Reshaping an antibody against a CopG family protein

How does an antibody grip a patch that is greasy in the middle and charged around the rim? Hydrophobic side chains reward close packing, while polar ones need partners to replace the water they lose. That is the problem posed by this mostly helical site on a CopG family ribbon-helix-helix protein from a Candidatus Bathyarchaeota archaeon. All structures and binding effects here are inferred by computation, not observed.

Target sequence: MEKVQVNLRIEKDLIEKVDMLVRQGFFKNRTEAFLVALNRLIKDCLKQFLRKKLDKIRQGTEKYPSPTDVIIKMHEEKE

Starting antibody Fv: VH: QVQLVQSGAEVRKPGASVKVSCKASGDGFANYAYSWVRQAPGQGLEWMGSIFPLSGRAAYAQKFQGRVTITADESTSTAYMELSSLRSEDTAIYYCARLDPFLLAFDSWGKGTLVTVSS VL: DIQMTQSPSTLSASIGDRVTITCRASEGIGNNLAWYQQKPGKAPKLLIYKASTLYSGAPSRFSGSGSGTDFTLTISSLQPDDFATYYCQQTSRAPTTFGGGTKLEIK

This is the structural model for those sequences.
């Protein structure tokens, strides 16, 4: 996958907490911590979008799988 | 108030494996780390390893490296510990404990799972 | 690995006594030190985190102090419910490590 460099200025108090988690071994480095956080944000936004779309479909006519069911299946497939 | 519900007591013969589960009943399973701490009869607490579900990373005490595997399933809010090549010295109570990353402490503990290894 | 040395290993005390338990880290750990209480047949439970912060629901007679390498758990006036084993734990760096425990006995 093509990667793009991003530079950030982060409050000292916040990055010190990230560094603490890295020292404990929860993340390999700061970059991994940020990528996990970014992926989580995107996943949450997608979950809300799908819920909203499914609510509109249910008001109209047909029942579709809930956003939670779709997310669970995607999680299980990535095992 | 989170609860950590552990699987029941196990009896095994030397050389076998055991897998213990720990289900978290509260919200935010992935936002915590889950650790396994064992206690042999009359002994102190011994940290075995931890998993942080957000990254999927696990860390292990050197003593158990190669024999222990710690995993997490976010969809079921459950952490697992599997210990292989069991010896009689592995007879202990195995606790799961939840690490709050802002407290940097185990704020919740399961009730423990007794694993007995006898020939 | 950071070694945690806890003393004394056993302490006999009477109800009403002021009790002090110490814990020393082999390297500086800042304030990343927790104290746990464990009664026979029960899981440990958190009393104090970040060396001196009382965990929600822990009795106010418990206090913690120290930073760096030397830490103290104090019980200001010992109650019957306080006879237990106490463990310190460093959470500054992996692997996290526990002290050997202090058994507090009635006498």
């Amino acid at each position: 996958m093509e990667k793009v460099q991003v530079n950030l200025r982060i409050e000292k108090d916040l990055i010190e907490k990230v560094d603490m988690l890295v020292r404990q071994g929860f993340f390999k480095n700061r970059t991994e911590a940020f990528l996990v956080a970014l992926n989580r944000l995107i996943k949450d936004c997608l979950k809300q979008f799908l819920r909203k779309k499914l609510d509109k479909i249910r008001q109209g006519t047909e029942k579709y799988p809930s956003p939670t069911d779709v997310i669970i299946k995607m999680h299980e497939e990535k095992e | 108030q989170v609860q950590l519900v552990q699987s029941g007591a196990e009896v095994r013969k030397p050389g076998a494996s055991v897998k213990v589960s720990c289900k978290a009943s509260g919200d935010g399973f992935a936002n915590y780390a889950y650790s396994w701490v064992r206690q042999a009869p009359g002994q102190g607490l011994e940290w075995m390893g931890s998993i942080f579900p957000l990254s999927g990373r696990a860390a292990y005490a050197q003593k158990f490296q190669g024999r222990v595997t710690i995993t997490a399933d976010e969809s079921t809010s459950t952490a697992y510990m599997e210990l292989s090549s069991l010896r009689s010295e592995d007879t202990a109570i195995y606790y799961c404990a939840r690490l709050d990353p802002f407290l940097l402490a185990f704020d919740s503990w399961g009730k423990g799972t007794l694993v007995t290894v006898s020939s | 690995d950071i070694q945690m040395t806890q003393s004394p290993s056993t302490l006999s005390a009477s109800i009403g006594d002021r009790v002090t338990i110490t814990c020393r880290a082999s390297e500086g750990i800042g304030n990343n030190l927790a104290w746990y209480q464990q009664k026979p047949g029960k899981a440990p439970k958190l009393l104090i985190y970040k060396a001196s912060t009382l965990y929600s629901g822990a009795p106010s007679r418990f206090s913690g102090s120290g930073s760096g390498t030397d830490f103290t758990l104090t019980i200001s006036s010992l109650q019957p419910d306080d006879f237990a084993t106490y463990y310190c734990q460093q959470t500054s760096r992996a692997p996290t490590t526990f002290g050997g425990g202090t058994k507090l006995e009635i006498k």

Numbering runs sequentially along each chain. Antibody residues are marked heavy or light, and each variant is compared with the best design so far, called the reference.

At the start, heavy CDR-H1 and CDR-H2 meet the target's Phe26 loop, while heavy CDR-H3 and light CDR-L3 meet the helix preceding it. Heavy Arg57 and Glu74 form salt bridges with target Glu32 and Arg40, respectively.

1. Heavy L104F and light S92W enlarge two side chains. Heavy Leu104 rests against target Met20 and Gln24, and light Ser92 only grazes target Arg23 and Gln24. Following these mutations, the complex shows improved predicted binding, and the variant becomes the reference. Heavy Phe104 contacts target Met20 and Leu21, while light Trp92 lies against target Arg23 and hydrogen-bonds to it through the backbone. An indole suits arginine's long, flat-tipped side chain, but either mutation could supply the gain.

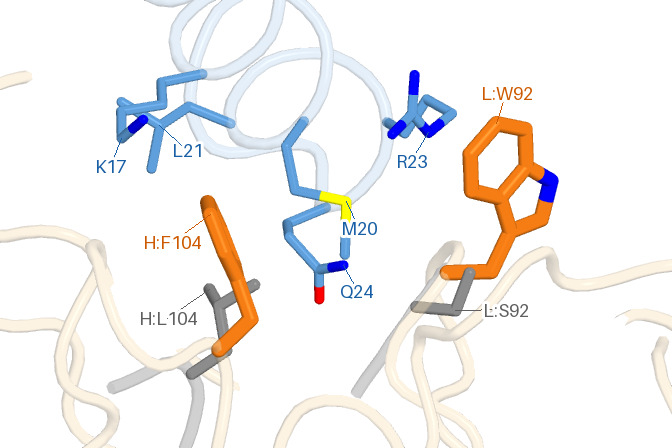
Heavy L104F and light S92W beside target Met20, Leu21, Arg23 and Gln24, with old side chains gray, new ones orange and the target blue. Each close-up shows one of several predicted models, with close polar atoms joined by dashes; the text follows the consensus of the predictions, so the two can differ.

2. Heavy S55H and R57N alter CDR-H2. Heavy Ser55 hydrogen-bonds to the backbone of target Phe26 and touches Phe27, while heavy Arg57 spans target Phe26 to Lys28 and pairs with Glu32. Predicted binding, given these mutations, drops, and the reference stands. The variant has no reliable modelled placement. Asparagine cannot form the salt bridge and histidine may crowd the loop, but their effects are not separable.

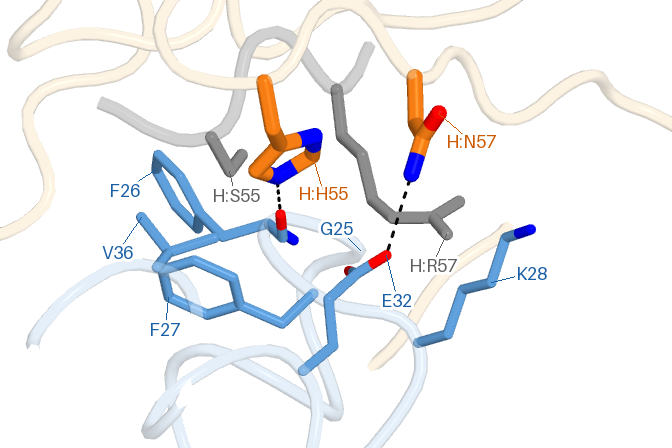
Heavy S55H and R57N near target Phe26, Phe27, Lys28 and Glu32.

3. Light R93K exchanges one positive residue for another where the arginine leans on target Arg23. Our calculations indicate that the mutation is about neutral toward complex formation, and it is not kept. Lysine makes the same contact, suggesting that the guanidinium group is dispensable.

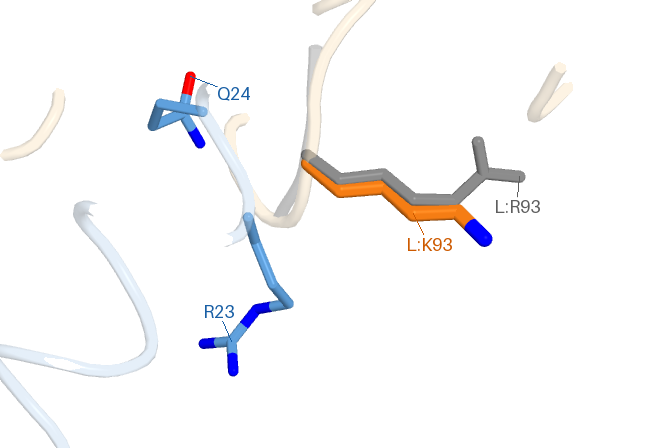
Light R93K beside target Arg23 and Gln24.

4. Heavy A30G and F52L trim two side chains. Heavy Ala30 skims target Arg40, and heavy Phe52 sits against target Phe26 and Phe27. Following the pair, the complex shows essentially unchanged predicted binding, so the reference stays. Heavy Gly30 makes no lasting contact, but heavy Leu52 reaches both rings. Hydrophobic bulk may matter more here than aromaticity.

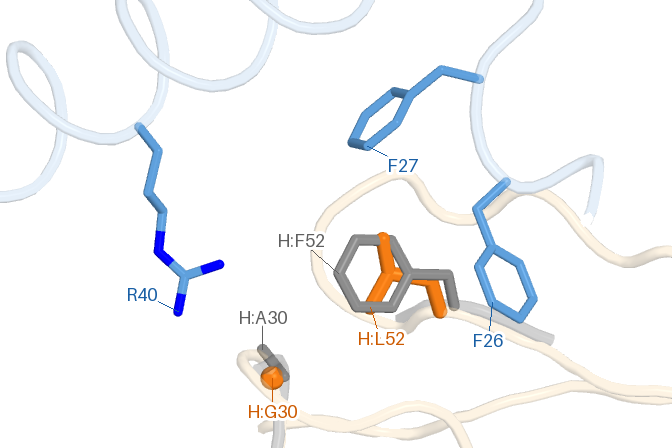
Heavy A30G and F52L with target Phe26, Phe27 and Arg40.

5. Heavy L54Y replaces a leucine that, in the reference, contacts only target Arg40. Binding, given this mutation, is predicted to rise, and the tyrosine is carried forward. Heavy Tyr54 covers target Phe27, Val36, Ala37 and Arg40, and its backbone hydrogen-bonds to that arginine. The broad ring probably fills a hydrophobic surface that leucine leaves partly uncovered. Because it comes alone, this mutation earns the credit.

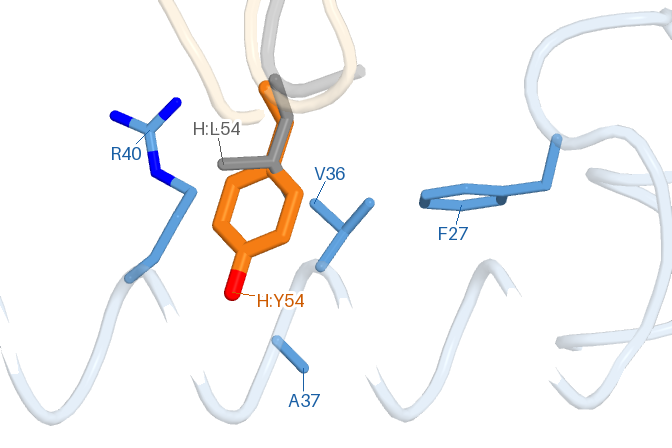
Heavy L54Y against target Phe27, Val36, Ala37 and Arg40.

6. Heavy Y54L is combined with light T91H and W92V. Heavy Tyr54 covers the patch just described, light Thr91 makes a backbone hydrogen bond to target Gln24, and light Trp92 lies along target Arg23. Our calculations indicate that the set disfavors complex formation, and it is discarded. Heavy Leu54 reaches only target Val36 and Arg40. Light His91 keeps its bond, while light Val92 leaves target Arg23 and bonds to Gln24 through the backbone. Undoing the tyrosine likely costs something, and losing the indole may add to it.

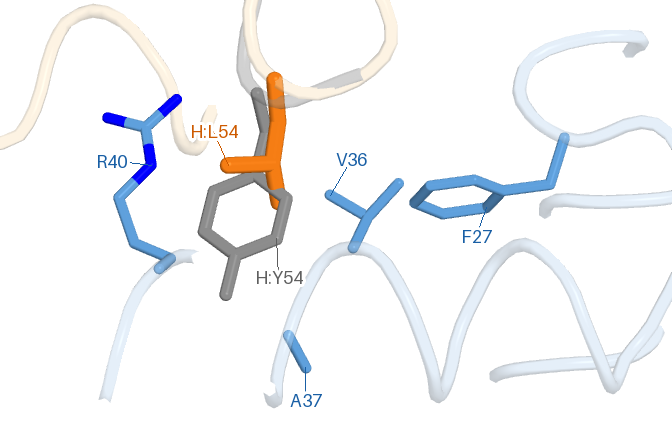
Heavy Y54L with target Phe27, Val36, Ala37 and Arg40.

7. Heavy Y54K and L99Q put polar side chains in place of the tyrosine on the target's Val36 patch and a leucine touching target Phe26. Following these mutations, the complex shows impaired predicted binding, leaving the reference in place. Heavy Lys54 retains only target Arg40, bringing like charges together. Heavy Gln99 still touches target Phe26 and adds a hydrogen bond to Gln24, which apparently cannot offset the lost hydrophobic cover.

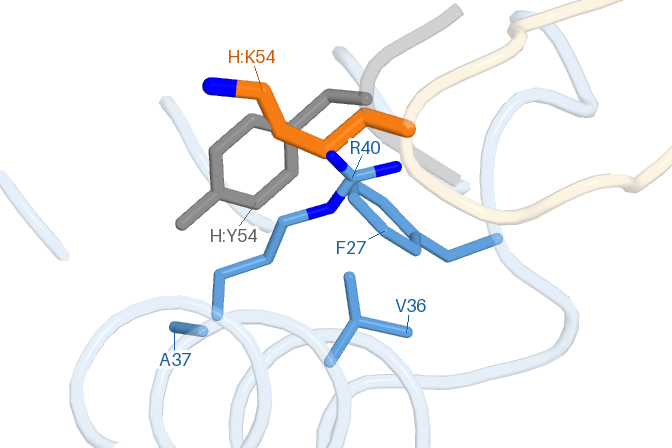
Heavy Y54K with target Phe27, Val36, Ala37 and Arg40.

8. Heavy Y54D and R57F replace the same tyrosine and the arginine paired with target Glu32. Computed binding, given both, drops, and neither is kept. The antibody shifts: heavy Asp54 finds no stable partner, while heavy Phe57 moves onto target Phe27, Val36 and Arg40. The salt bridge goes, as does the bond from heavy Ser55 to the target's Phe26 backbone. An acid near an arginine looks attractive, yet it seems a poor substitute for the ring.

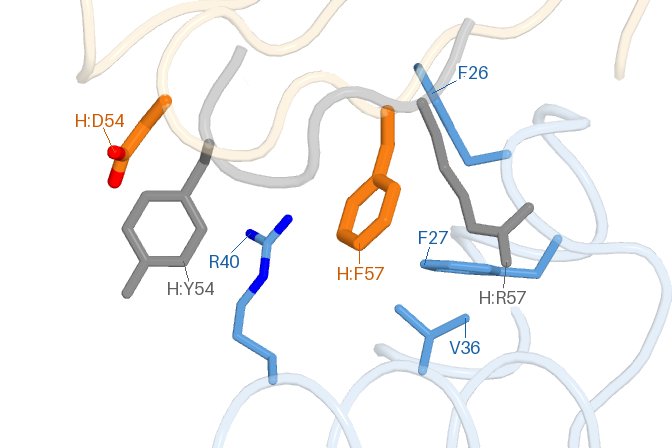
Heavy Y54D and R57F near target Phe26, Phe27, Val36 and Arg40, with the old binder laid onto the new pose.

9. Light A94Y enlarges an alanine that touches target Gln24 and shares a backbone-to-backbone hydrogen bond with target Arg23. Our calculations indicate that it disfavors complex formation, so the alanine stays. Light Tyr94 preserves the bond but loses the contact with target Gln24. A rigid ring may fit poorly here, though the contacts offer little explanation.

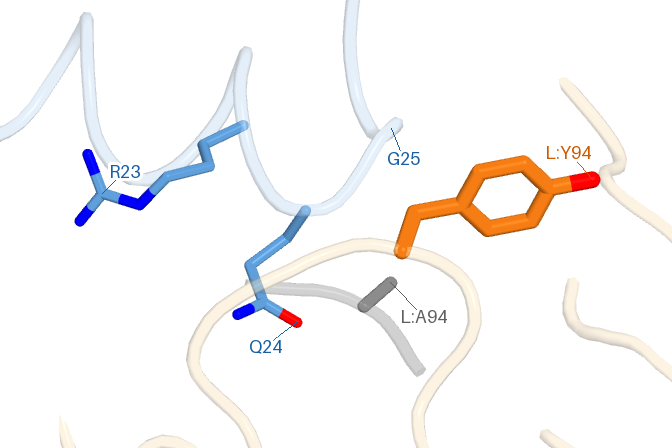
Light A94Y beside target Arg23, Gln24 and Gly25.

10. Light T91K lengthens and charges a residue whose backbone hydrogen-bonds to target Gln24. Following this mutation, the complex shows about the same predicted binding, and the reference is retained. The bond persists, as it does with histidine, which makes sense for an interaction supplied by the main chain.

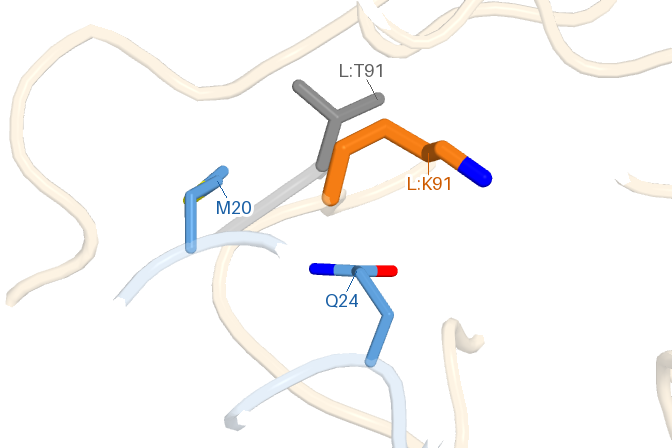
Light T91K near target Met20 and Gln24.

11. Heavy P101V and light T96Y change residues that merely brush target Leu21 and Gln24, respectively. Predicted binding, given the pair, rises, making this the reference. Heavy Val101 nestles against target Leu21 and Phe26, while light Tyr96 both touches and hydrogen-bonds to target Gln24. Some contacts fade, including those of light Arg93 and Ala94 with target Arg23. Both new side chains plausibly help by turning glancing contacts into close ones, although neither is tested alone.

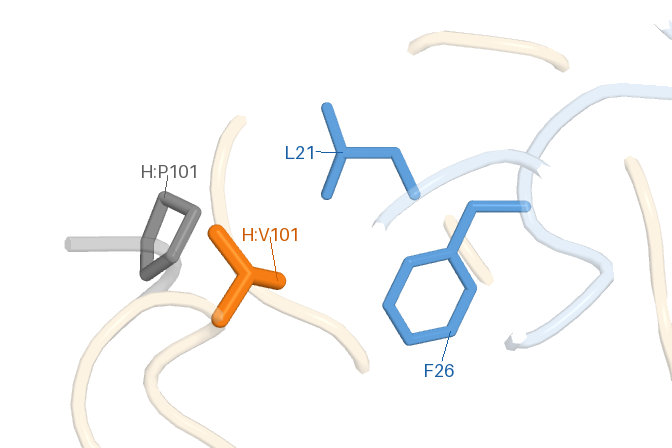
Heavy P101V with target Leu21 and Phe26.

12. Light A94M replaces an alanine that now has no consistent target contact. Our calculations indicate that it is roughly neutral toward complex formation, and it is not adopted. The flexible methionine reaches target Phe26, a reminder that an added contact need not bring a predicted gain.

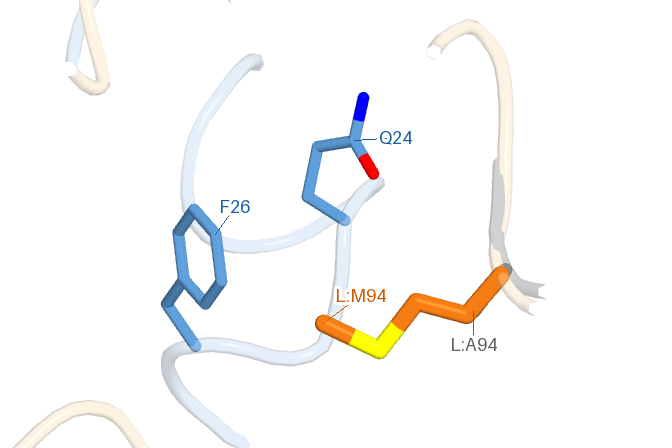
Light A94M near target Gln24 and Phe26.

13. Heavy Y54I, heavy F104E and light Y96L remove aromatic rings from, respectively, the target's Val36 patch, its Met20 and Gln24, and Gln24 again. Following these mutations, the complex shows impaired predicted binding, and the reference holds. Heavy Ile54 keeps only target Arg40, heavy Glu104 keeps only target Met20, and light Leu96 touches target Gln24 without hydrogen bonding. Reduced coverage, the missing bond and a charge beside methionine could all contribute.

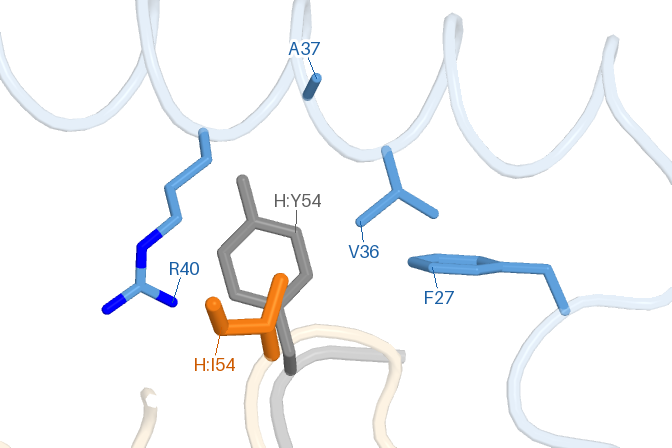
Heavy Y54I with target Phe27, Val36, Ala37 and Arg40.

14. Heavy S55L and R57W arrive with light W92Y. The heavy residues supply the bond to the target's Phe26 backbone and the bridge to Glu32, while light Trp92 engages target Arg23 and Gln24. Predicted binding, given all three, drops sharply, and the variant is set aside. Its position on the target cannot be modelled with confidence. As in variant 2, changing heavy Ser55 and Arg57 together may remove the polar anchors that locate CDR-H2.

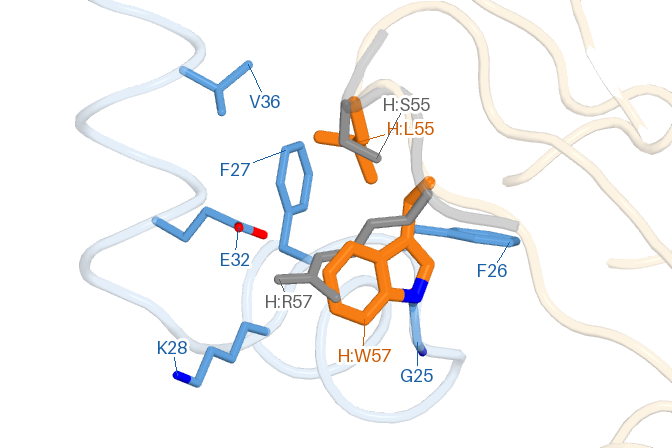
Heavy S55L and R57W near target Phe26, Phe27, Lys28 and Glu32, with the variant laid onto the earlier design's pose.

15. Heavy L99F and F104L are combined with light A94M. Heavy Leu99 touches target Phe26, heavy Phe104 contacts target Met20 and Gln24, and light Ala94 lacks a regular partner. Our calculations indicate that the combination favors complex formation, and it becomes the reference. Heavy Phe99 and light Met94 both meet target Phe26, while heavy Leu104 makes only faint contact. Since the methionine alone is neutral, ring-to-ring packing by heavy Phe99 is a plausible but unisolated cause. A ring at heavy position 104 appears unnecessary.

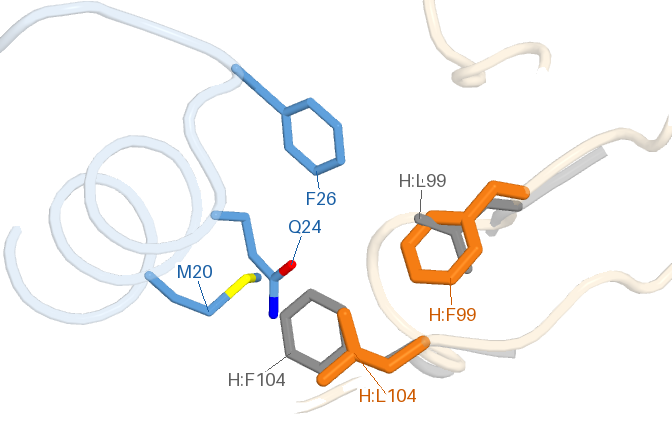
Heavy L99F and F104L with target Met20, Gln24 and Phe26.

16. Heavy A30E, F52T and S55W change the alanine skimming target Arg40, the ring against target Phe26 and Phe27, and the serine bonded to the target's Phe26 backbone. Following these mutations, the complex shows greatly impaired predicted binding, and none is kept. Heavy Glu30 finds no steady partner, and heavy Thr52 hardly reaches target Phe26. Heavy Trp55 gives up the hydrogen bond and occupies the Val36 patch, while heavy Tyr54 loses target Phe27 and Val36. The two rings probably compete for one surface.

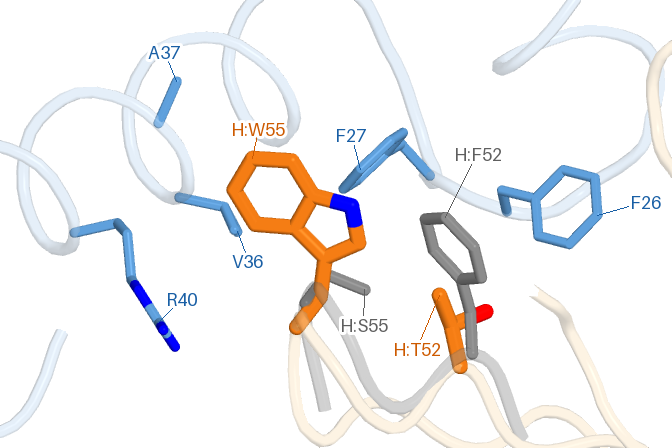
Heavy F52T and S55W near target Phe26, Phe27, Val36, Ala37 and Arg40, with the old binder laid onto the new pose.

17. Heavy A33L enlarges a small residue in contact with target Phe26. Computed binding, given this single mutation, drops steeply, so the alanine remains. Heavy Leu33 still touches the ring, but despite some new contacts elsewhere, heavy Pro53 and Ser55 lose their hydrogen bonds to target Arg40 and Phe26, and heavy Phe102 leaves target Lys17. The extra bulk likely wedges the surrounding loops out of position.

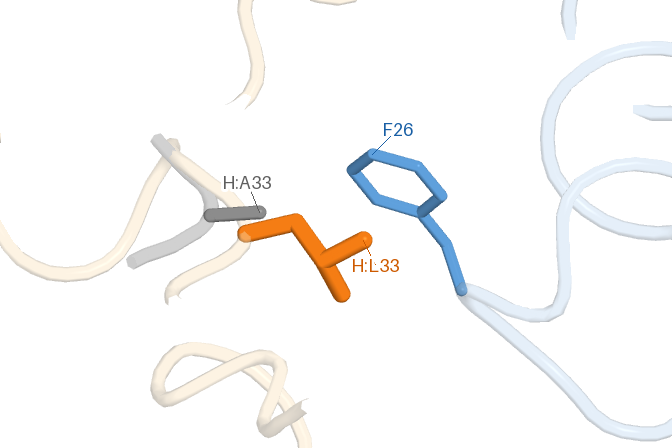
Heavy A33L against target Phe26.

The best design overall is variant 15, carrying heavy L54Y, L99F and P101V with light S92W, A94M and T96Y. Heavy position 104 is back to leucine. Its predicted binding is far better than the starting antibody's, though the modelled interface is only moderately confident.

Final sequence: VH: QVQLVQSGAEVRKPGASVKVSCKASGDGFANYAYSWVRQAPGQGLEWMGSIFPYSGRAAYAQKFQGRVTITADESTSTAYMELSSLRSEDTAIYYCARFDVFLLAFDSWGKGTLVTVSS VL: DIQMTQSPSTLSASIGDRVTITCRASEGIGNNLAWYQQKPGKAPKLLIYKASTLYSGAPSRFSGSGSGTDFTLTISSLQPDDFATYYCQQTWRMPYTFGGGTKLEIK

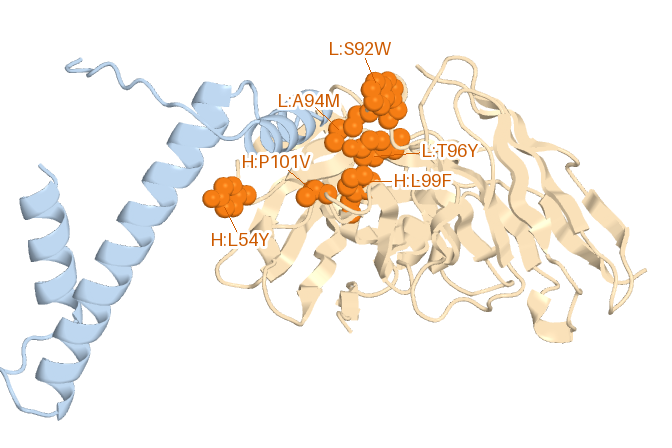
The whole final complex, with the target pale blue, the binder pale orange and side chains that differ from the start as orange spheres.

What does this target want? The predictions favor a fitted hydrophobic enclosure for target Phe26: a small alanine at heavy 33, phenylalanine or leucine at heavy 52, and heavy Phe99 and Val101 alongside. They most clearly favor tyrosine at heavy 54, covering target Phe27, Val36, Ala37 and Arg40.

Around that core, they favor keeping heavy Ser55 for the target's loop backbone and heavy Arg57 for target Glu32. The salt bridge from heavy Glu74 to target Arg40 persists but is untested. On the light chain, Trp92 against target Arg23 and Tyr96 bonding to target Gln24 both belong to favored combinations, while positions 91 and 93 tolerate lysine.

The predictions argue against bulk at heavy 33 and tyrosine at light 94, each tested alone. They also disfavor aliphatic or charged replacements for heavy Tyr54, and combinations that sacrifice heavy Ser55 or Arg57. Larger side chains appear useful where they cover open target surface while leaving the polar anchors in place.